# A nanobody against an Alcaligenaceae DUF4878 protein

The starting design is a 122-residue nanobody (VHH) that sits along a mostly helical surface of a DUF4878 domain-containing protein from Alcaligenaceae. All structures and binding effects described here are computed, not measured.

Target sequence: MSFGFFLTACGGSSKPYEKTAIEFIEAMYNGQGDKVQKMIYIPAEELKEPGIEEMVKGKMAAAAHDAKKQADQYGGLKNVTVLESSHDESGKRADVRLALAFKNGPEGSREERVDLIKDGSTWKVNLD

Starting nanobody: QVQLQESGGGLVQAGGSLRLSCAASGRTISDFNMGWFRQAPGKEREFVAAVFGSNDVTYNADSVKGRFTISRDNAKNTVSLQMNSLKPEDTAVYYCAALDKDVKVRRENFYWGQGTQVTVSS

Predicted structure:
Amino acid sequence: MSFGFFLTACGGSSKPYEKTAIEFIEAMYNGQGDKVQKMIYIPAEELKEPGIEEMVKGKMAAAAHDAKKQADQYGGLKNVTVLESSHDESGKRADVRLALAFKNGPEGSREERVDLIKDGSTWKVNLD
Amino acid sequence: QVQLQESGGGLVQAGGSLRLSCAASGRTISDFNMGWFRQAPGKEREFVAAVFGSNDVTYNADSVKGRFTISRDNAKNTVSLQMNSLKPEDTAVYYCAALDKDVKVRRENFYWGQGTQVTVSS
């Protein structure tokens, strides 16, 4: 009996790091560069270096622009579902694997992997 | 290894305009995210503007947003900074910077030009 296994694949999630990962991929493939750049984890020591924050954020905004361009070839992003996720024993690092569907249905779904780190009470995307 | 050379600095009245240019050699600027930084006397070097990716997505510091425009010309291997509505607080040495698209954003991975002086008189 396998029909119950798919209830968690509808894009809704009770796990905060899964919700953050979905939001990040949605922002990326909708070209929401301002939102994407606010979601990036930058260690405190790197924030002290002139221009590092701006360069990280700008690079991610450019990546969002490119991701939207790719999605638009298939009519735009339709939905994002969690395939699997895990967290480390500290509960402060997580890894989420996602499946992407596009409105005009490419031959196969695209998969993305998002690494996350908990910064205070908020999950951020970890690029390292 | 890429070499960067700025030009176009000088003295200009407040409200005026200048266009800085950065010529790259050794490698093509299409391999890099390109930027402009500046350093006023007694202050830390600060970010001004940068251009990213193959579609030339730009990002400007809040202090220059709406006044400065970065652009690049891959055919000429140059990046430029158009500076309008200049203010005395824009007075600084302006540095061209390059960061390989495929490396981590860290201070030690930047290539720098020698800088060009911009002086804005009140």

Numbering is sequential along each chain and follows no antibody scheme. The target's Met55 is surrounded by the binder's Phe47 (framework), Ala50 and Phe52 (CDR2), and Leu99, Val105 and Phe110 (CDR3). CDR2 follows the target helix to Asp66, while Lys104, Arg106 and Arg107 of CDR3 form salt bridges with the target's Asp128, Glu46 and Glu49, respectively.

Every replacement is in the binder. Each mutant is built from and compared with the reference, meaning the best design so far.

## CDR1 beside the target's Lys59

The first mutant has glutamine in place of Asn33 and lysine in place of Val103, and predicted binding is essentially unchanged. Asn33 grazes the target's Met55 and Lys59, and glutamine grazes only Met55. Position 103, in CDR3, hydrogen-bonds to Lys59 through its backbone, which lysine does too.

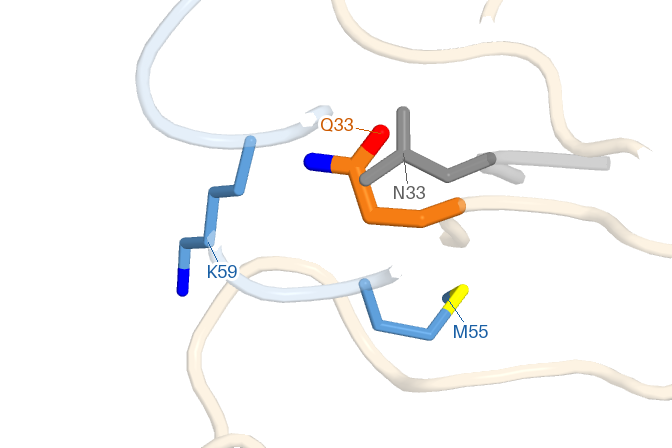
Glutamine (orange) in place of Asn33 (gray), with the target's Met55 and Lys59 in blue. Only one of the repeated predictions is pictured each time, with dashes for its possible hydrogen bonds; some don't hold up in repeat predictions, and the text doesn't count them.

Histidine in place of Asn33 is neither favored nor disfavored by the calculation. The ring makes fuller contact with the target's Lys59, to no evident benefit.

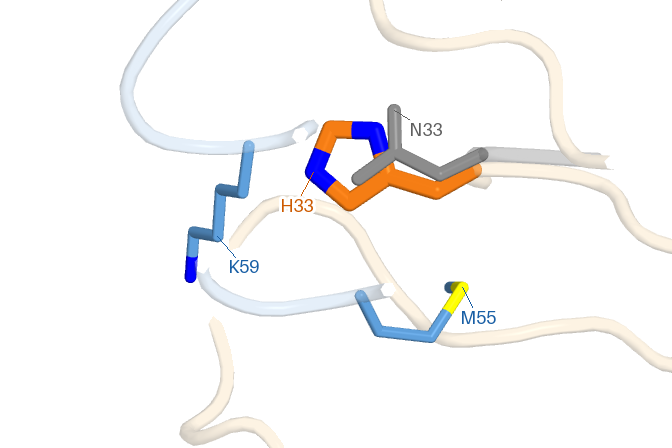
Histidine in place of Asn33, near the target's Met55 and Lys59.

With aspartate in place of Asn33, the prediction again stays level. The carboxylate forms a salt bridge with the target's Lys59, but the attraction may only repay the cost of stripping water from the charges. The starting design remains the reference.

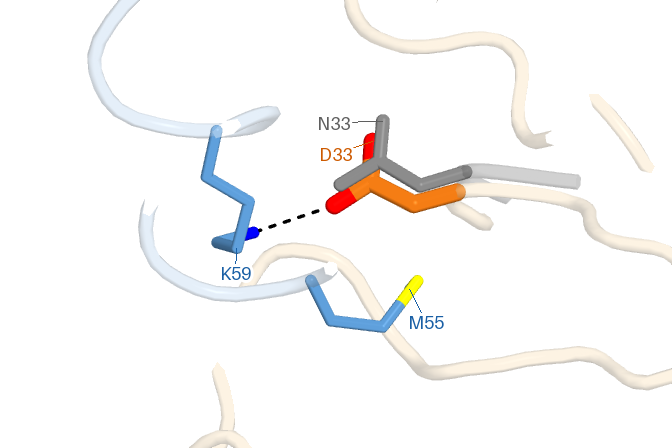
Aspartate in place of Asn33, near the target's Met55 and Lys59.

## CDR2 along the helix

Asparagine in place of Ala50, together with proline in place of Tyr59, gives a poorer predicted binder. Asn50 keeps contact with the target's Met55 and adds a hydrogen bond to the backbone of Glu54. However, Tyr59 lay against the target's Glu54 and Gly58, whereas proline only skims Gly58 and Ala61. The binder's Asn55 also loses its hydrogen bond to the target's Asp66. Removing the aromatic ring is a plausible cause, though either replacement could be responsible.

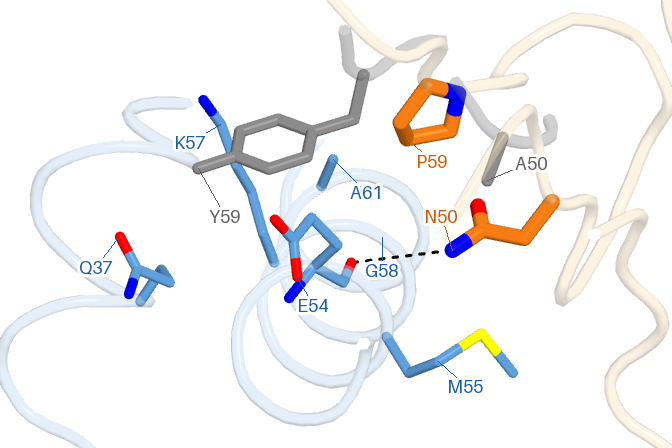
Proline in place of Tyr59 and asparagine in place of Ala50, with the target's Glu54, Met55, Gly58 and Ala61.

Tryptophan in place of Phe52 is disfavored by the calculation. Phenylalanine covers the target's Met55, Gly58, Lys59 and Ala62, where the small glycine and alanine let a ring approach the helix closely. Tryptophan loses the Met55 contact, and although the binder's Asn55 gains contacts nearby, the larger ring seems a poorer fit.

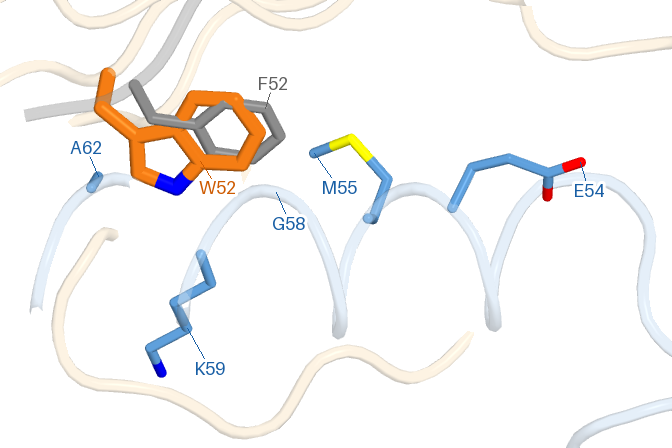
Tryptophan in place of Phe52, with the target's Met55, Gly58, Lys59 and Ala62.

Tyrosine in place of Phe52 is also predicted to impair binding. It trades nonpolar contact with the target's Met55 for a hydrogen bond to that residue's backbone, and the bond from the binder's Asn55 to Asp66 disappears. Burying a hydroxyl here may cost more than the new bond returns, so Phe52 stays.

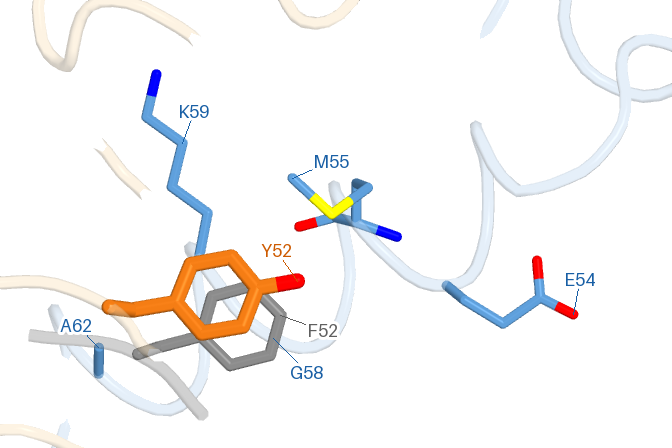
Tyrosine in place of Phe52, with the target's Met55, Gly58, Lys59 and Ala62.

## CDR3 and the acidic rim

A mutant with methionine in place of Lys101 and threonine in place of Lys104 is a better predicted binder and becomes the reference. Position 101 keeps its backbone hydrogen bond to the target's Lys59. Thr104 hydrogen-bonds to the target's Asp128, and the binder's Arg106 takes over the salt bridge there. Its neighbor Arg107 gains a backbone hydrogen bond to the target's Glu46 and closer contact with Glu49. A loop less crowded with positive charge may settle better, but the two replacements cannot be credited separately.

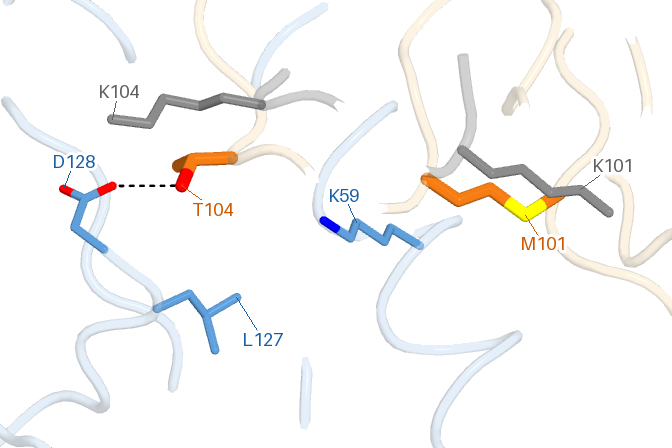
Threonine in place of Lys104 and methionine in place of Lys101, with the target's Lys59, Leu127 and Asp128.

The calculation disfavors aspartate in place of Val103 combined with phenylalanine in place of Arg106. Asp103 preserves the backbone bond to the target's Lys59. Phe106 rests against the target's Pro43 and Glu46 but cannot form a salt bridge with Asp128, which also loses its hydrogen bond from the binder's Thr104. Removing a positive charge while adding a negative one probably suits this acidic region poorly.

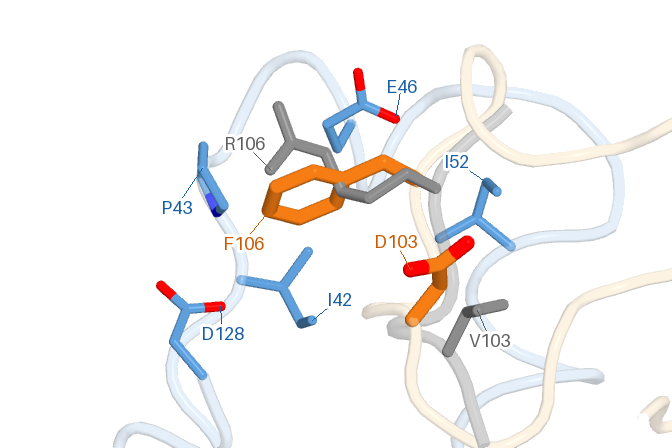
Phenylalanine in place of Arg106 and aspartate in place of Val103, with the target's Pro43, Glu46 and Asp128.

## Both loops around the target's Ile52 and Met55

Leucine in place of Phe110 is predicted to impair binding in this reference. The phenyl ring touches the target's Ile52 and Met55, while the smaller leucine hardly reaches Met55, presumably leaving the hydrophobic patch less well covered. The binder's Met101 also loses its backbone bond to the target's Lys59.

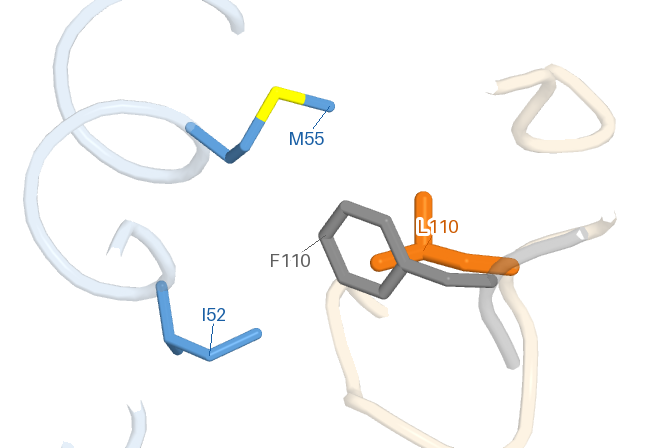
Leucine in place of Phe110, with the target's Ile52 and Met55.

Threonine in place of Phe52, along with isoleucine in place of Thr104, makes a far poorer predicted binder. The calculation finds no reliable placement for this mutant, so its contacts cannot be read. Chemically, it gives up both the ring against the helix and a hydroxyl near the target's Asp128, and either loss could matter.

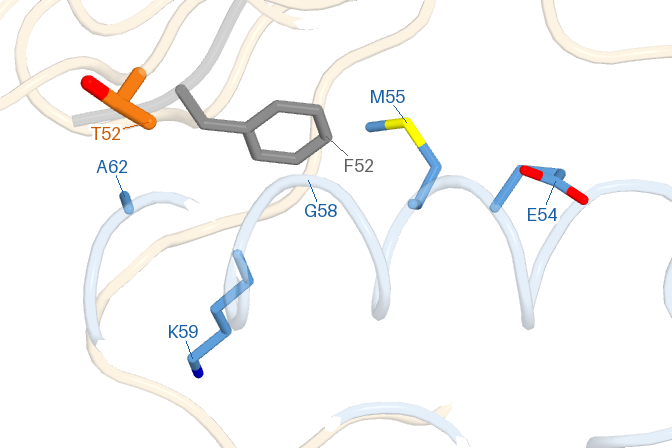
Threonine in place of Phe52, with the target's Met55, Gly58, Lys59 and Ala62.

Proline in place of Ser54 and alanine in place of Arg107 are together favored by the calculation, and both are carried forward. Position 54 only brushes the target's Asp66, before and after. Ala107 gives up the salt bridge to the target's Glu49 but still touches that residue and keeps the backbone bond to Glu46, so the charge appears dispensable. The binder's Phe37 now reaches the target's Met55, and Phe52 reaches Ala62, although Leu99 slips off Met55. Proline may stiffen CDR2, or alanine may ease the fit of CDR3.

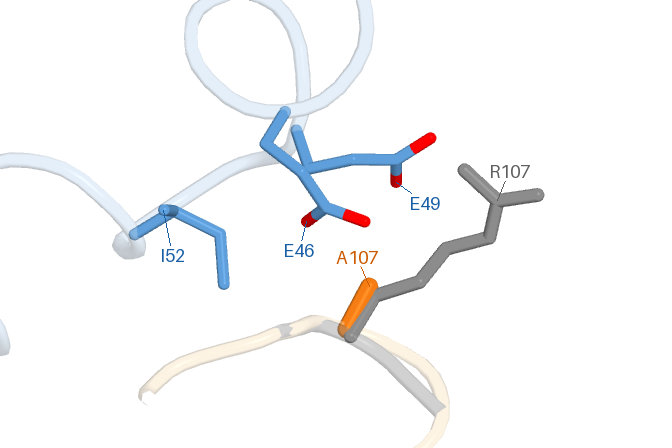
Alanine in place of Arg107, with the target's Glu46, Glu49 and Ile52.

Tried on this new reference, leucine in place of Phe110 is predicted to improve binding, and it is kept. It gives up the target's Ile52 but this time sits against Met55. The binder's Leu99 returns to Met55, its Phe47 meets the target's Gly51, and its Tyr59 hydrogen-bonds to the target's Glu54. Only Pro54 and Ala107 distinguish this mutant from the earlier leucine one, so they presumably adjust the seating enough to suit a smaller side chain.

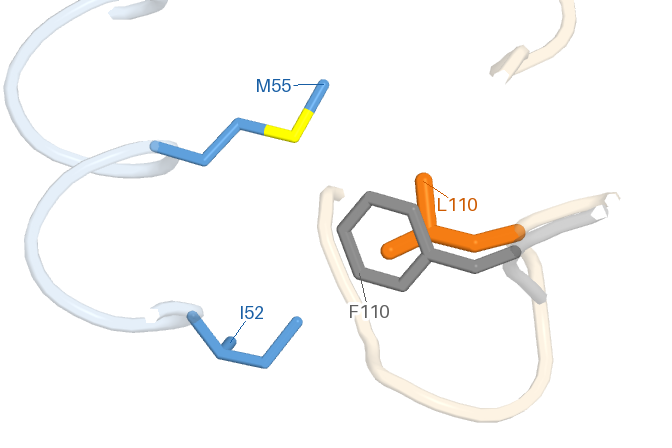
Leucine in place of Phe110, beside the target's Ile52 and Met55.

Isoleucine in place of Val103 with phenylalanine in place of Val105 is strongly disfavored by the calculation. Position 103 remains marginal to the interface. Val105 nestles among the target's Met55, Val56 and Lys59, whereas phenylalanine leaves Met55 and reaches Leu127. The binder's Phe47 also loses the target's Gly51 and Met55. The added bulk may wedge the surfaces apart, though neither replacement is tested alone.

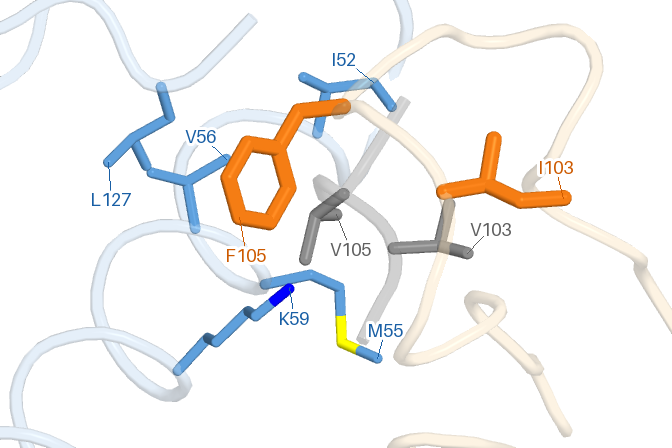
Phenylalanine in place of Val105 and isoleucine in place of Val103, with the target's Met55, Val56, Lys59 and Leu127.

With serine in place of both Ala107 and Leu110, predicted binding falls sharply. No trustworthy complex emerges. In the reference, Ala107 touches the target's Glu49 and Ile52 and Leu110 touches Met55, so small polar side chains probably remove needed nonpolar cover.

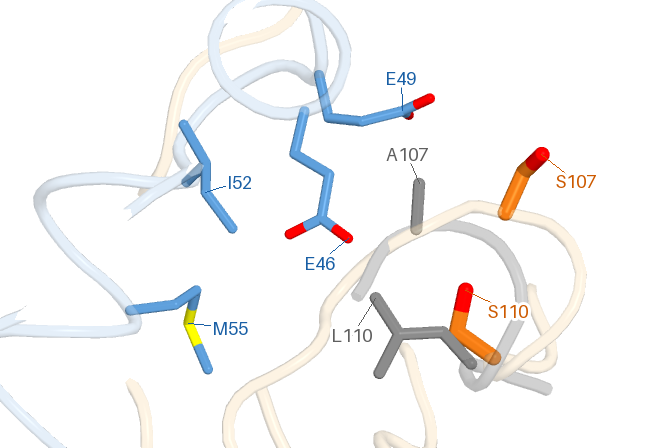
Serine in place of Ala107 and Leu110, with the target's Glu46, Glu49, Ile52 and Met55.

## The loop edges and the CDR2 aromatics

Isoleucine in place of Pro54 and alanine in place of Met101 yield a poorer predicted binder. Position 54 loses its faint contact with the target's Asp66, and position 101 still only grazes Lys59, so direct contacts explain little. The effect may pass through loop shape, since the binder's Tyr59 lets go of the target's Glu54 and its Leu99 leaves Lys59.

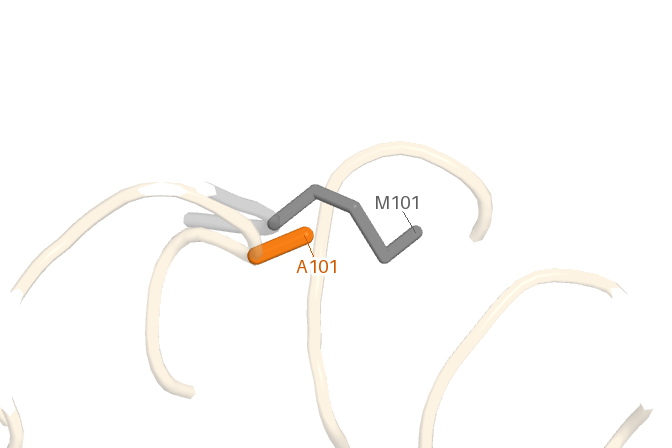
Alanine in place of Met101, with no target residue close enough to be drawn.

The calculation disfavors asparagine in place of Tyr59. Tyrosine hydrogen-bonds to the target's Glu54 and spans Glu54, Gly58 and Ala61, while asparagine makes no lasting contact. The nanobody shifts, and its framework residues Glu44 and Phe47 lose contacts with the target's Pro50, Gly51 and Met55. Asparagine is polar too, but apparently too short.

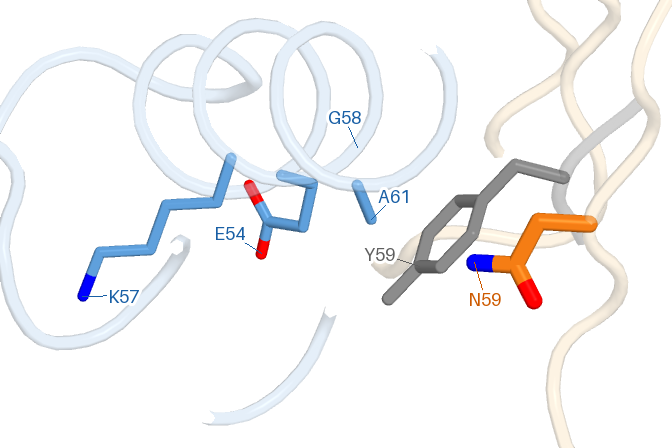
Asparagine in place of Tyr59, with the target's Glu54, Lys57, Gly58 and Ala61.

Tyrosine in place of Phe52, paired with phenylalanine in place of Leu110, is predicted to impair binding. Tyr52 keeps the ring's contacts and adds hydrogen bonds to the target backbone at Met55 and Lys59, while Phe110 regains the target's Ile52. Elsewhere, the binder's Tyr59 and Phe47 lose the target's Glu54 and Gly51, respectively. The result agrees with the separate comparisons at each position most recently made, and shows that added local contacts need not help the whole interface.

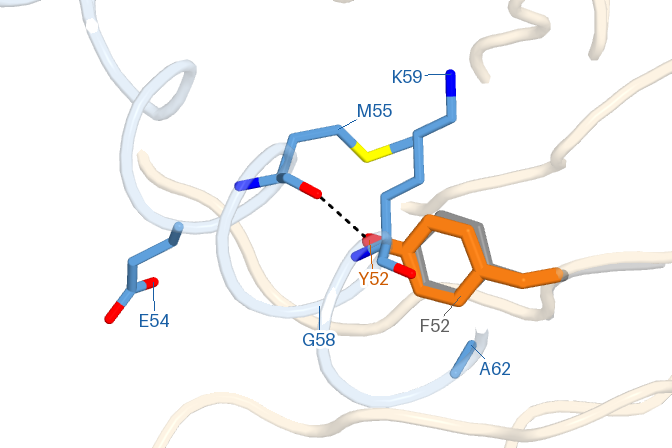
Tyrosine in place of Phe52, beside the target's Met55, Gly58, Lys59 and Ala62.

Leucine in place of Tyr59 produces a poorer predicted binder. It cannot hydrogen-bond to the target's Glu54 and only skims Gly58, and the same framework contacts lapse as with asparagine. Hydrophobicity alone seems no substitute for tyrosine's reach, flat ring and hydroxyl.

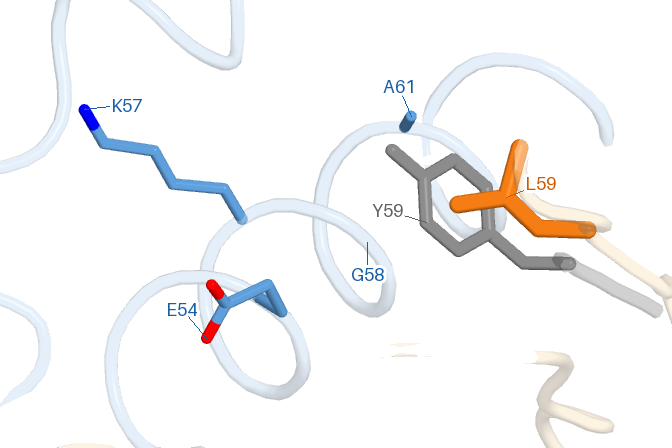
Leucine in place of Tyr59, with the target's Glu54, Lys57, Gly58 and Ala61.

## The interface as a whole

The best design carries Pro54, Met101, Thr104, Ala107 and Leu110. It is a far better predicted binder than the starting nanobody, and its interface is modelled with confidence.

Final sequence: QVQLQESGGGLVQAGGSLRLSCAASGRTISDFNMGWFRQAPGKEREFVAAVFGPNDVTYNADSVKGRFTISRDNAKNTVSLQMNSLKPEDTAVYYCAALDMDVTVRAENLYWGQGTQVTVSS

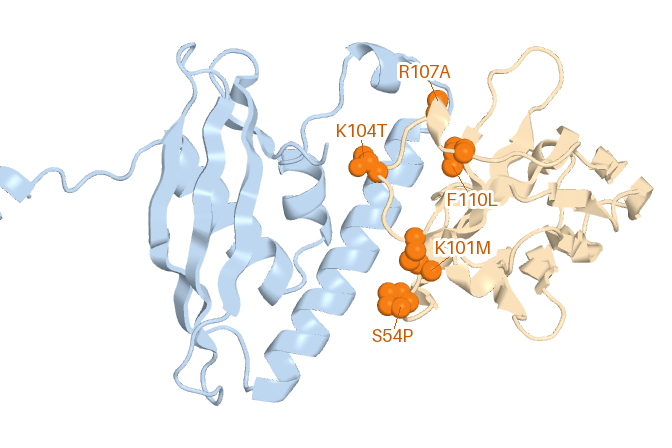
The final complex, with the target pale blue, the binder pale orange and the side chains that differ from the start as orange spheres.

The predictions favor a closely fitted hydrophobic enclosure for the target's Met55, built from the binder's Phe37, Phe47, Phe52, Leu99, Val105 and Leu110. Along the helix, they prefer phenylalanine at binder position 52 and tyrosine at 59, where it can reach the target's Glu54. Position 105 appears to need a compact nonpolar side chain, and position 110 a hydrophobic one whose best size depends on the rest of the design.

At the acidic rim, the favored arrangement pairs the binder's Arg106 with the target's Asp128, Thr104 with the backbone of the target's Leu127, and the backbone of Ala107 with the target's Glu46. Pro54 and Met101 are worth keeping as a pair despite little direct contact, while nothing tried at position 33 makes a difference. The predictions argue against enlarging the ring at 52 or adding a hydroxyl to it, and against shortening residue 59. From paired replacements, they also caution against bulk at 105, losing the charge at 106 and putting serines at 107 and 110.